Substitutions in a minibinder against a phage lysozyme

The starting design is an 82-residue minibinder that lays its fourth strand alongside the N-terminal segment of a lysozyme from an unclassified Studiervirinae phage. Every structure here is computed, and every verdict on binding comes from a prediction about the interface, with nothing measured.

Target: MKVKFKKREQTTKVILVSAQDDKGSRQLNMEARSGGSLHHGYHYVIRSDGTVEEGRAHDEVSSFRDKTAIYVRENHMCPPPPPSLVFDEWAGLEFVKMKEEDIG

Starting design: LSERTLDNVTAALRLPPDLNGRPRVGLVAEDPETGDTLLIVATADGRVVDVNVVEVEDGPEYEVYSPAEMEEYRARVRRALQ

The two are predicted to dock like this:
């Protein structure tokens, strides 16, 4: 049997998840896989220096509760993501802030 | 993860061990509230460690456990949730 992550059929919001560390996408994935998970589940990770790293493919459903959201991990002290540059298709979407401990 | 979702398990897959060599099972289930297909990733003793929304199809990626093996793994997961 083949298994793949489901494509997200609708995008309604971007959830900006504040984190208390500056772990990169690769480190987050290794930690998730060490715990038995398939992937860390974030679509993007913004490093403290502003670098944007990729995770779950842009068009796939995350592993978190809101199936219509793009999840962006905001690492400790990261600059705000530009609303238009990397993510032009996000113009007009709701931006929701959450703490990492509060996402599911 | 609900008891109702566990009632809707349709397959159990042999997953590769995790990075620490621990065996894992994948239970394929239908979410009764959304109709989504879920892959429930659990340890061999039934502790759930991940849930993902997936699409499944025939193919050689993962071996499918027998119905009897599937029922055993489902029972382990149900016990671990209690």
């Amino acid at each position: 049997m083949k298994v793949k992550f489901k494509k997200r059929e609708q995008t309604t919001k971007v959830i900006l998840v504040s984190a208390q560390d500056d772990k990169g996408s690769r480190q987050l994935n290794m930690e998730a896989r060490s715990g038995g998970s398939l992937h860390h589940g974030y679509h993007y990770v913004i490093r403290s220096d502003g670098t944007v790293e990729e995770g779950r493919a842009h068009d796939e459903v995350s592993s978190f509760r809101d199936k219509t959201a793009i999840y962006v991990r905001e690492n400790h002290m990261c600059p705000p993501p530009p609303p238009s540059l990397v993510f032009d298709e996000w113009a007009g979407l709701e931006f929701v802030k959450m703490k990492e401990e509060d996402i599911g | 993860l609900s008891e109702r979702t566990l009632d809707n398990v349709t397959a159990a897959l042999r997953l590769p061990p995790d990075l620490n060599g621990r065996p894992r099972v994948g239970l394929v289930a239908e979410d009764p509230e959304t109709g989504d297909t879920l892959l429930i990733v659990a340890t061999a003793d039934g502790r759930v460690v991940d849930v993902n929304v997936v699409e499944v199809e025939d193919g050689p990626e993962y071996e499918v456990y027998s119905p009897a093996e599937m029922e055993e793994y489902r029972a382990r997961v149900r016990r671990a949730l209690q």

Binder residues V53, E55 and E57 pair backbone to backbone with target K6, K4 and K2, and the following loop holds target M1. The start of that strand meets target G36 to L38, while another binder loop, around L19, rests against the target helix bearing M30, R33 and S34. Each design below is made from the running best and compared with it.

What happens with V to E at position 53? This strand valine pairs with the backbone of target K6 and lies against K6, V61 and K67. Predicted binding is essentially unchanged, so the starting design stays. Glutamate keeps the pairing but forms no salt bridge with either lysine. It loses V61, and binder N52 loses its hydrogen bond to target R56.

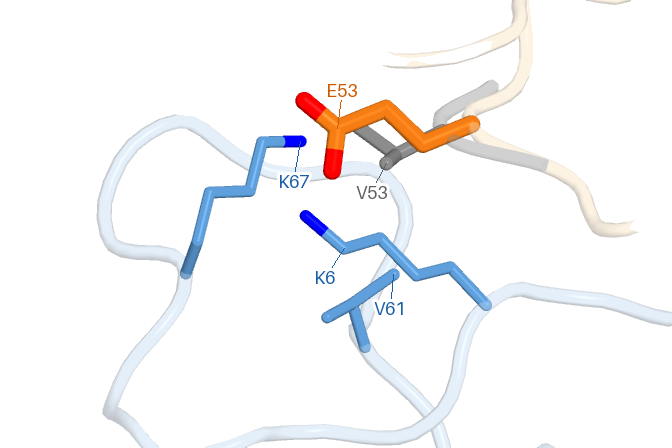
V to E at 53 beside target K6, V61 and K67, with the old side chain gray, the new one orange and target residues blue. Dashes in these pictures mark polar contacts in a single prediction; the discussion ignores those that don't recur across predictions.

How about V to N at position 49, earlier in that strand? The valine touches target G36, and its backbone hydrogen-bonds to S37. This reduces predicted binding. Asparagine still meets G36, but the bond to S37 is gone, perhaps because the polar side chain shifts the local backbone.

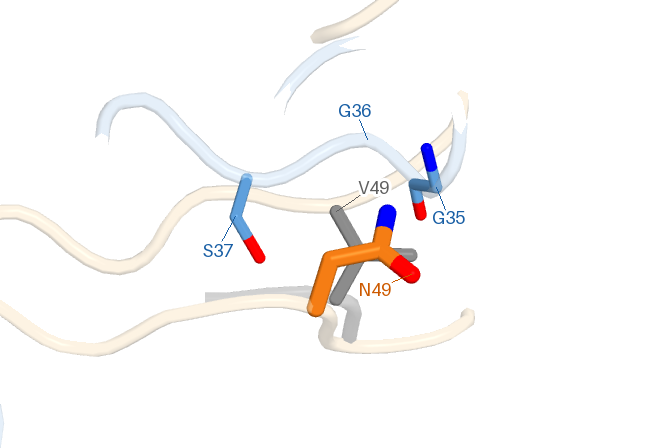
V to N at 49, with target G35, G36 and S37.

Does R to H at position 22 matter? This loop arginine only grazes target S34. Predicted binding stays about the same. Histidine finds no lasting contact, and binder V53 slips off target V61. The arginine was probably contributing little.

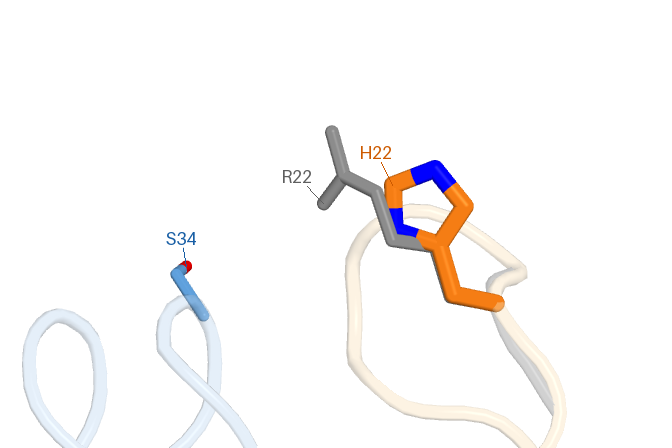
R to H at 22, near target S34.

What follows from Y to F at position 62? The loop tyrosine bonds to target M1 through its backbone and leans on V3. Again, predicted binding hardly moves, and the substitution is not kept. Phenylalanine preserves both interactions, and binder E57 gains a salt bridge to target K4. The hydroxyl appears dispensable.

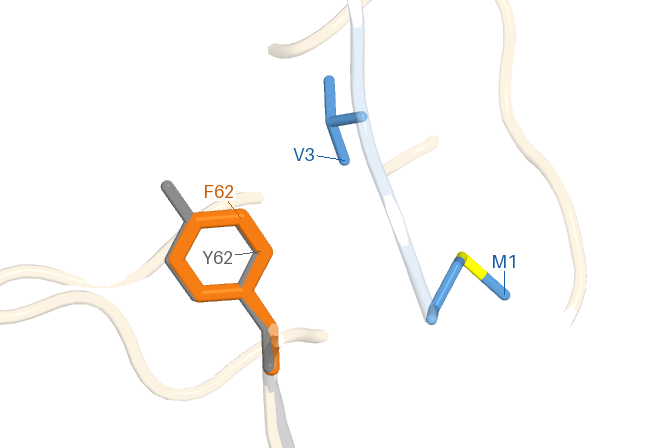
Y to F at 62, with target M1 and V3.

And G to Q at position 59, in the same loop? Glycine offers a backbone hydrogen bond to target M1. Predicted binding improves, and this becomes the running best. Glutamine bonds to the backbones of both M1 and K2 and lies along K2, while binder E57 trades side-chain contact with K2 for a salt bridge to K4. That bridge also appeared with F62 to no benefit, so the firmer hold on the target's terminus is the likelier reason.

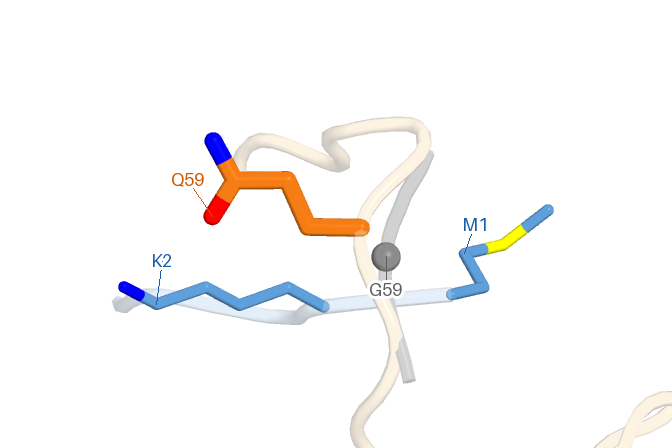
G to Q at 59, with target M1 and K2.

What if L to E at position 19 comes with V to M at position 56? The loop leucine covers target M30, R33 and S34, and the strand valine touches M1. Predicted binding is sharply reduced, and the model cannot place the binder reliably. A charge against M30 may be costly, but the effects of the two substitutions cannot be separated.

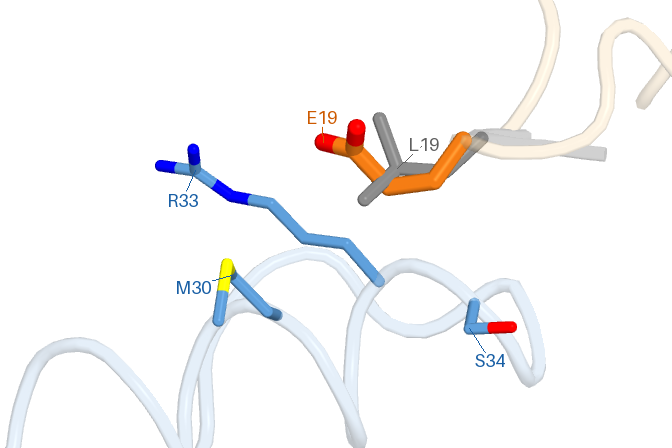
L to E at 19, with target M30, R33 and S34.

Suppose we pair L to Y at position 19 with Q to M at position 59? Leucine sits on the target helix, and glutamine holds M1 and K2. The pair reduces predicted binding. Yet tyrosine keeps the helix contacts and adds a hydrogen bond to R33, and methionine keeps the contacts glutamine had. The contacts do not explain the loss.

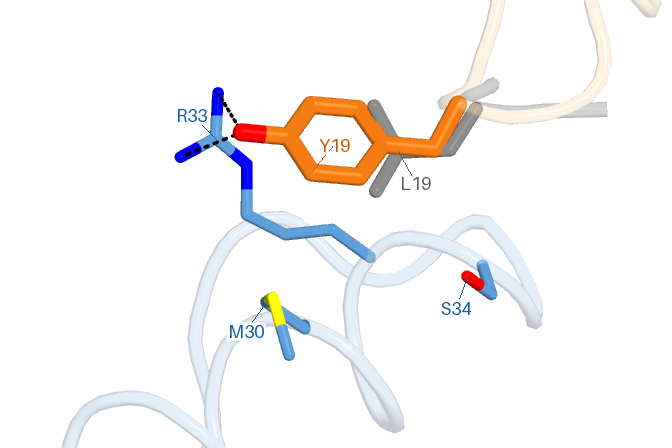
L to Y at 19, with target M30, R33 and S34.

What does V to A at position 49 do? The valine, as before, meets target G36 and bonds to S37. Predicted binding is about level, and valine stays. Alanine retains both interactions, and binder V54 picks up target F5. Taken with the asparagine result, this suggests that the backbone bond matters more here than side-chain bulk.

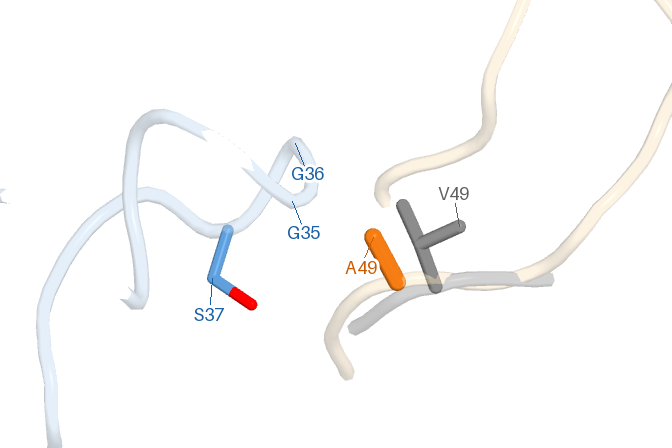
V to A at 49, with target G35, G36 and S37.

How does D to Q at position 18 fare? This loop aspartate makes only glancing contact with target R33, S34 and G36. The reduction in predicted binding is large. Glutamine bonds to the S34 backbone and touches G36, but binder N20 loses its own bond to S34, and L19 leaves M30. The short aspartate may shape the loop so that its neighbours can reach the helix.

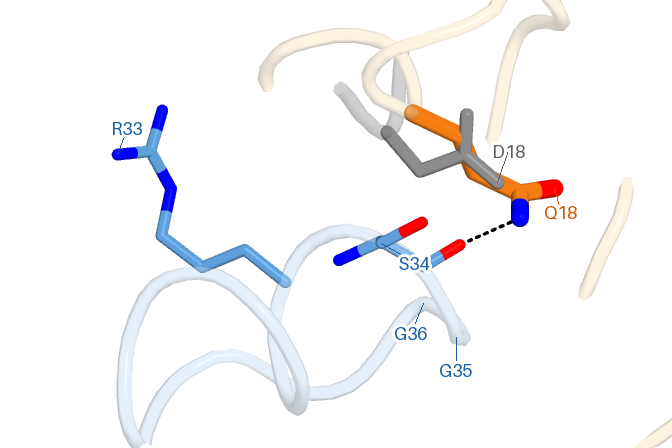
D to Q at 18, with target R33, S34, G35 and G36.

What about D to E at position 50? The strand aspartate rests on target S37 and hydrogen-bonds to the L38 backbone. Predicted binding is reduced. Glutamate keeps these interactions and lies against L38 too, but binder V49 now touches S37 without its backbone bond. The extra methylene probably nudges the strand out of position.

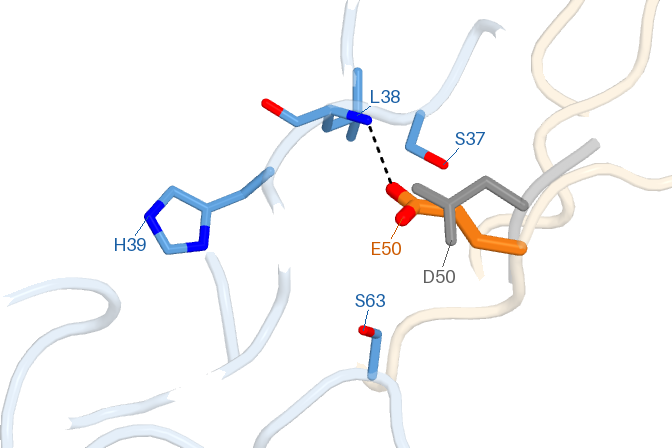
D to E at 50, with target S37, L38, H39 and S63.

Where do L to D at position 19 and N to H at position 52 lead? Leucine covers the helix patch, while the strand asparagine touches target F5 and hydrogen-bonds to R56. Predicted binding drops steeply, and no dependable complex emerges. An acid at 19 is again a suspect, though the bulkier histidine could also be responsible.

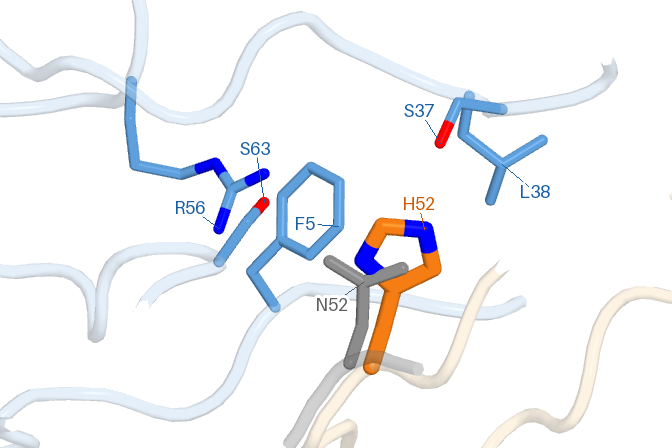
N to H at 52, with target F5, S37, L38, R56 and S63.

What comes of Q to W at position 59? Glutamine bonds to the backbones of target M1 and K2 and lies along K2. Here predicted binding is greatly reduced. Tryptophan just brushes M1, the backbone bonds vanish, and binder E61 loses its bond to target V3. The rigid indole probably cannot fit while the loop hugs the terminus.

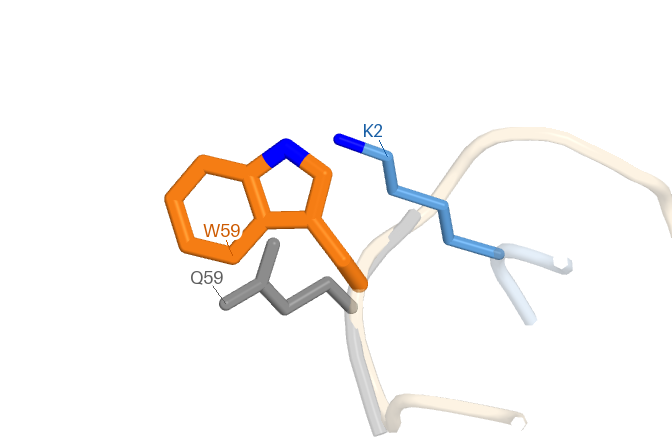
Q to W at 59, near target K2.

Now take V to R at position 41 with E to D at position 61: what should we expect? The valine, on the third strand, touches target L38, and the loop glutamate meets K2 and bonds to the V3 backbone. Predicted binding is much reduced, with the binder's placement left uncertain. Arginine may suit the nonpolar contact poorly, or aspartate may fall short of V3, but neither is tested alone.

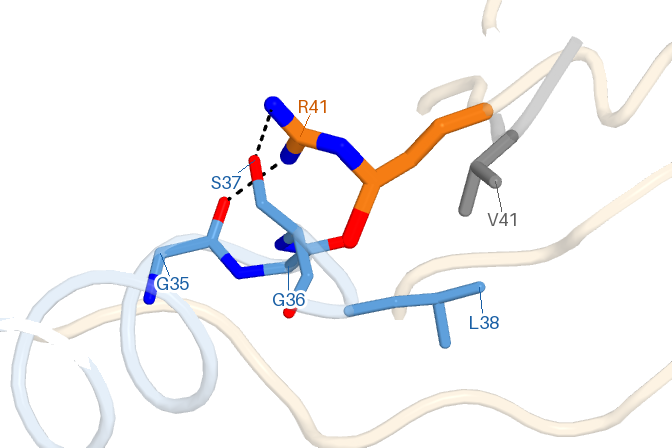
V to R at 41, with target G35, G36, S37 and L38.

What would D to Y at position 18 bring? Aspartate only skims target R33, S34 and G36. The result is a large reduction in predicted binding. Tyrosine lies against R33 and S34 and bonds to the S34 backbone, while binder L19 loses R33 and N20 loses its bond to S34. As with glutamine, the larger residue seems to gain contacts at its neighbours' expense.

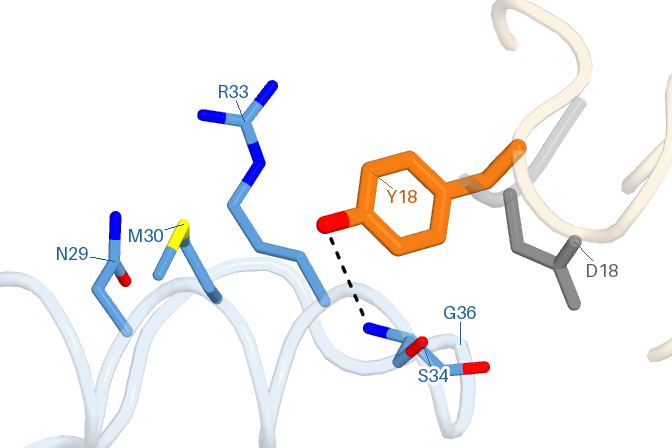
D to Y at 18, with target N29, M30, R33, S34 and G36.

And if D to M at position 18 joins D to L at position 50? The first aspartate sits at the edge of the target helix, and the second touches S37 and bonds to the L38 backbone. Predicted binding is far weaker, and the model settles on no trustworthy arrangement. Leucine's side chain cannot hydrogen-bond, and methionine may disturb the loop as other large residues did, so either could contribute.

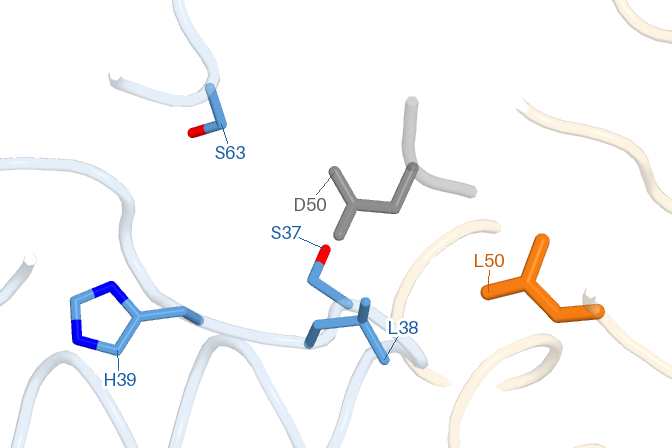
D to L at 50, laid onto the earlier design's pose, with target S37, L38, H39 and S63.

How does V to D at position 53 turn out? Valine pairs with target K6 and touches K6, V61 and K67. Predicted binding is improved, giving a new running best that also carries Q59. Aspartate keeps all of these contacts and adds a salt bridge to K67. Since glutamate brought the same charge without the bridge or the gain, the shorter reach probably puts the carboxylate where it is useful.

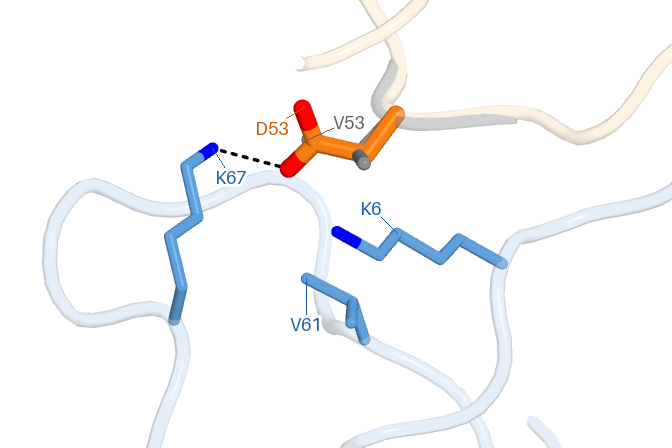
V to D at 53, with target K6, V61 and K67.

What do N to E at position 52 and E to M at position 61 do together? Asparagine touches target F5 and bonds to R56, while glutamate meets K2 and bonds to the V3 backbone. They improve predicted binding, and both enter the running best. E52 keeps F5, forms a salt bridge with R56 and hydrogen-bonds to S63. M61 gives up the hydrogen bond but lies across K2 and V3. Charge pairing and nonpolar contact are both plausible reasons, and the credit cannot be divided.

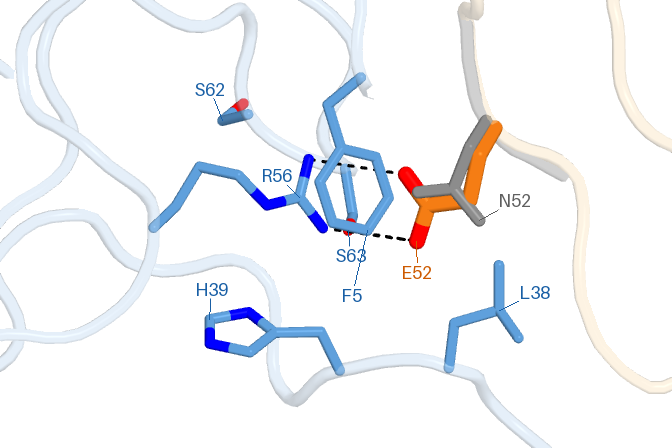
N to E at 52, with target F5, L38, H39, R56, S62 and S63.

What of Y to W at position 62? Tyrosine bonds to the backbone of target M1 and leans on V3. Predicted binding falls a long way. Tryptophan keeps both interactions, and binder E57 gains contact with target K4, so the contacts leave this unexplained. As phenylalanine was tolerated, ring size may be the difficulty.

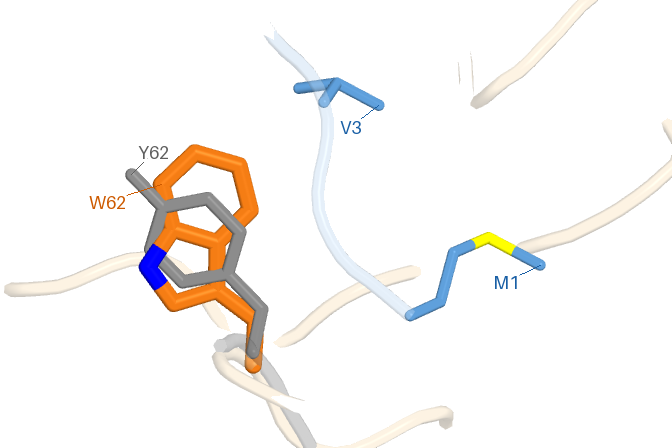
Y to W at 62, with target M1 and V3.

The best design overall carries N to E at position 52, V to D at position 53, G to Q at position 59 and E to M at position 61. Its modelled interface is confident, and its predicted binding is greatly improved over the start.

Final design: LSERTLDNVTAALRLPPDLNGRPRVGLVAEDPETGDTLLIVATADGRVVDVEDVEVEDQPMYEVYSPAEMEEYRARVRRALQ

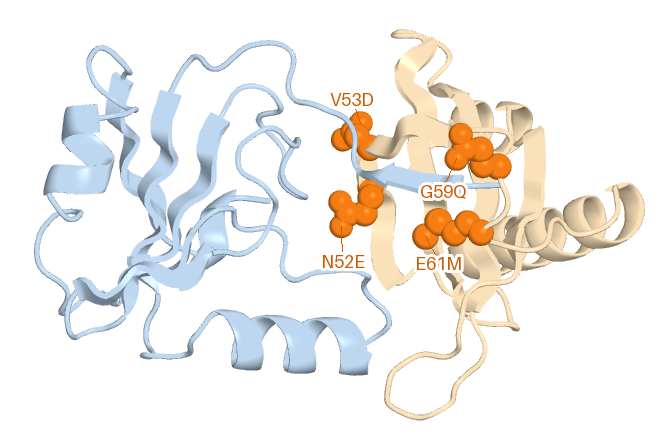
The final complex, with the target pale blue, the binder pale orange and the side chains that differ from the start as orange spheres.

So what does this target want? The predictions favor a binder strand whose positions 53, 55 and 57 pair with target K6, K4 and K2, followed by a loop that holds the terminus. In that loop they favor glutamine at 59 and tyrosine or phenylalanine at 62, and disfavor tryptophan at either. They favor acids of suitable length facing the target's basic residues: aspartate at 53 for K67 and, judged only together with methionine at 61, glutamate at 52 for R56.

Near target G36 to L38, they favor valine or alanine at binder position 49 and aspartate at 50, which preserve the backbone bond to S37. At the helix they favor aspartate at 18 over larger residues. Leucine at 19 and valine at 41 look safest left alone, although their replacements came only in pairs. Above all, the predictions discourage adding a contact that costs a neighbour its hydrogen bond.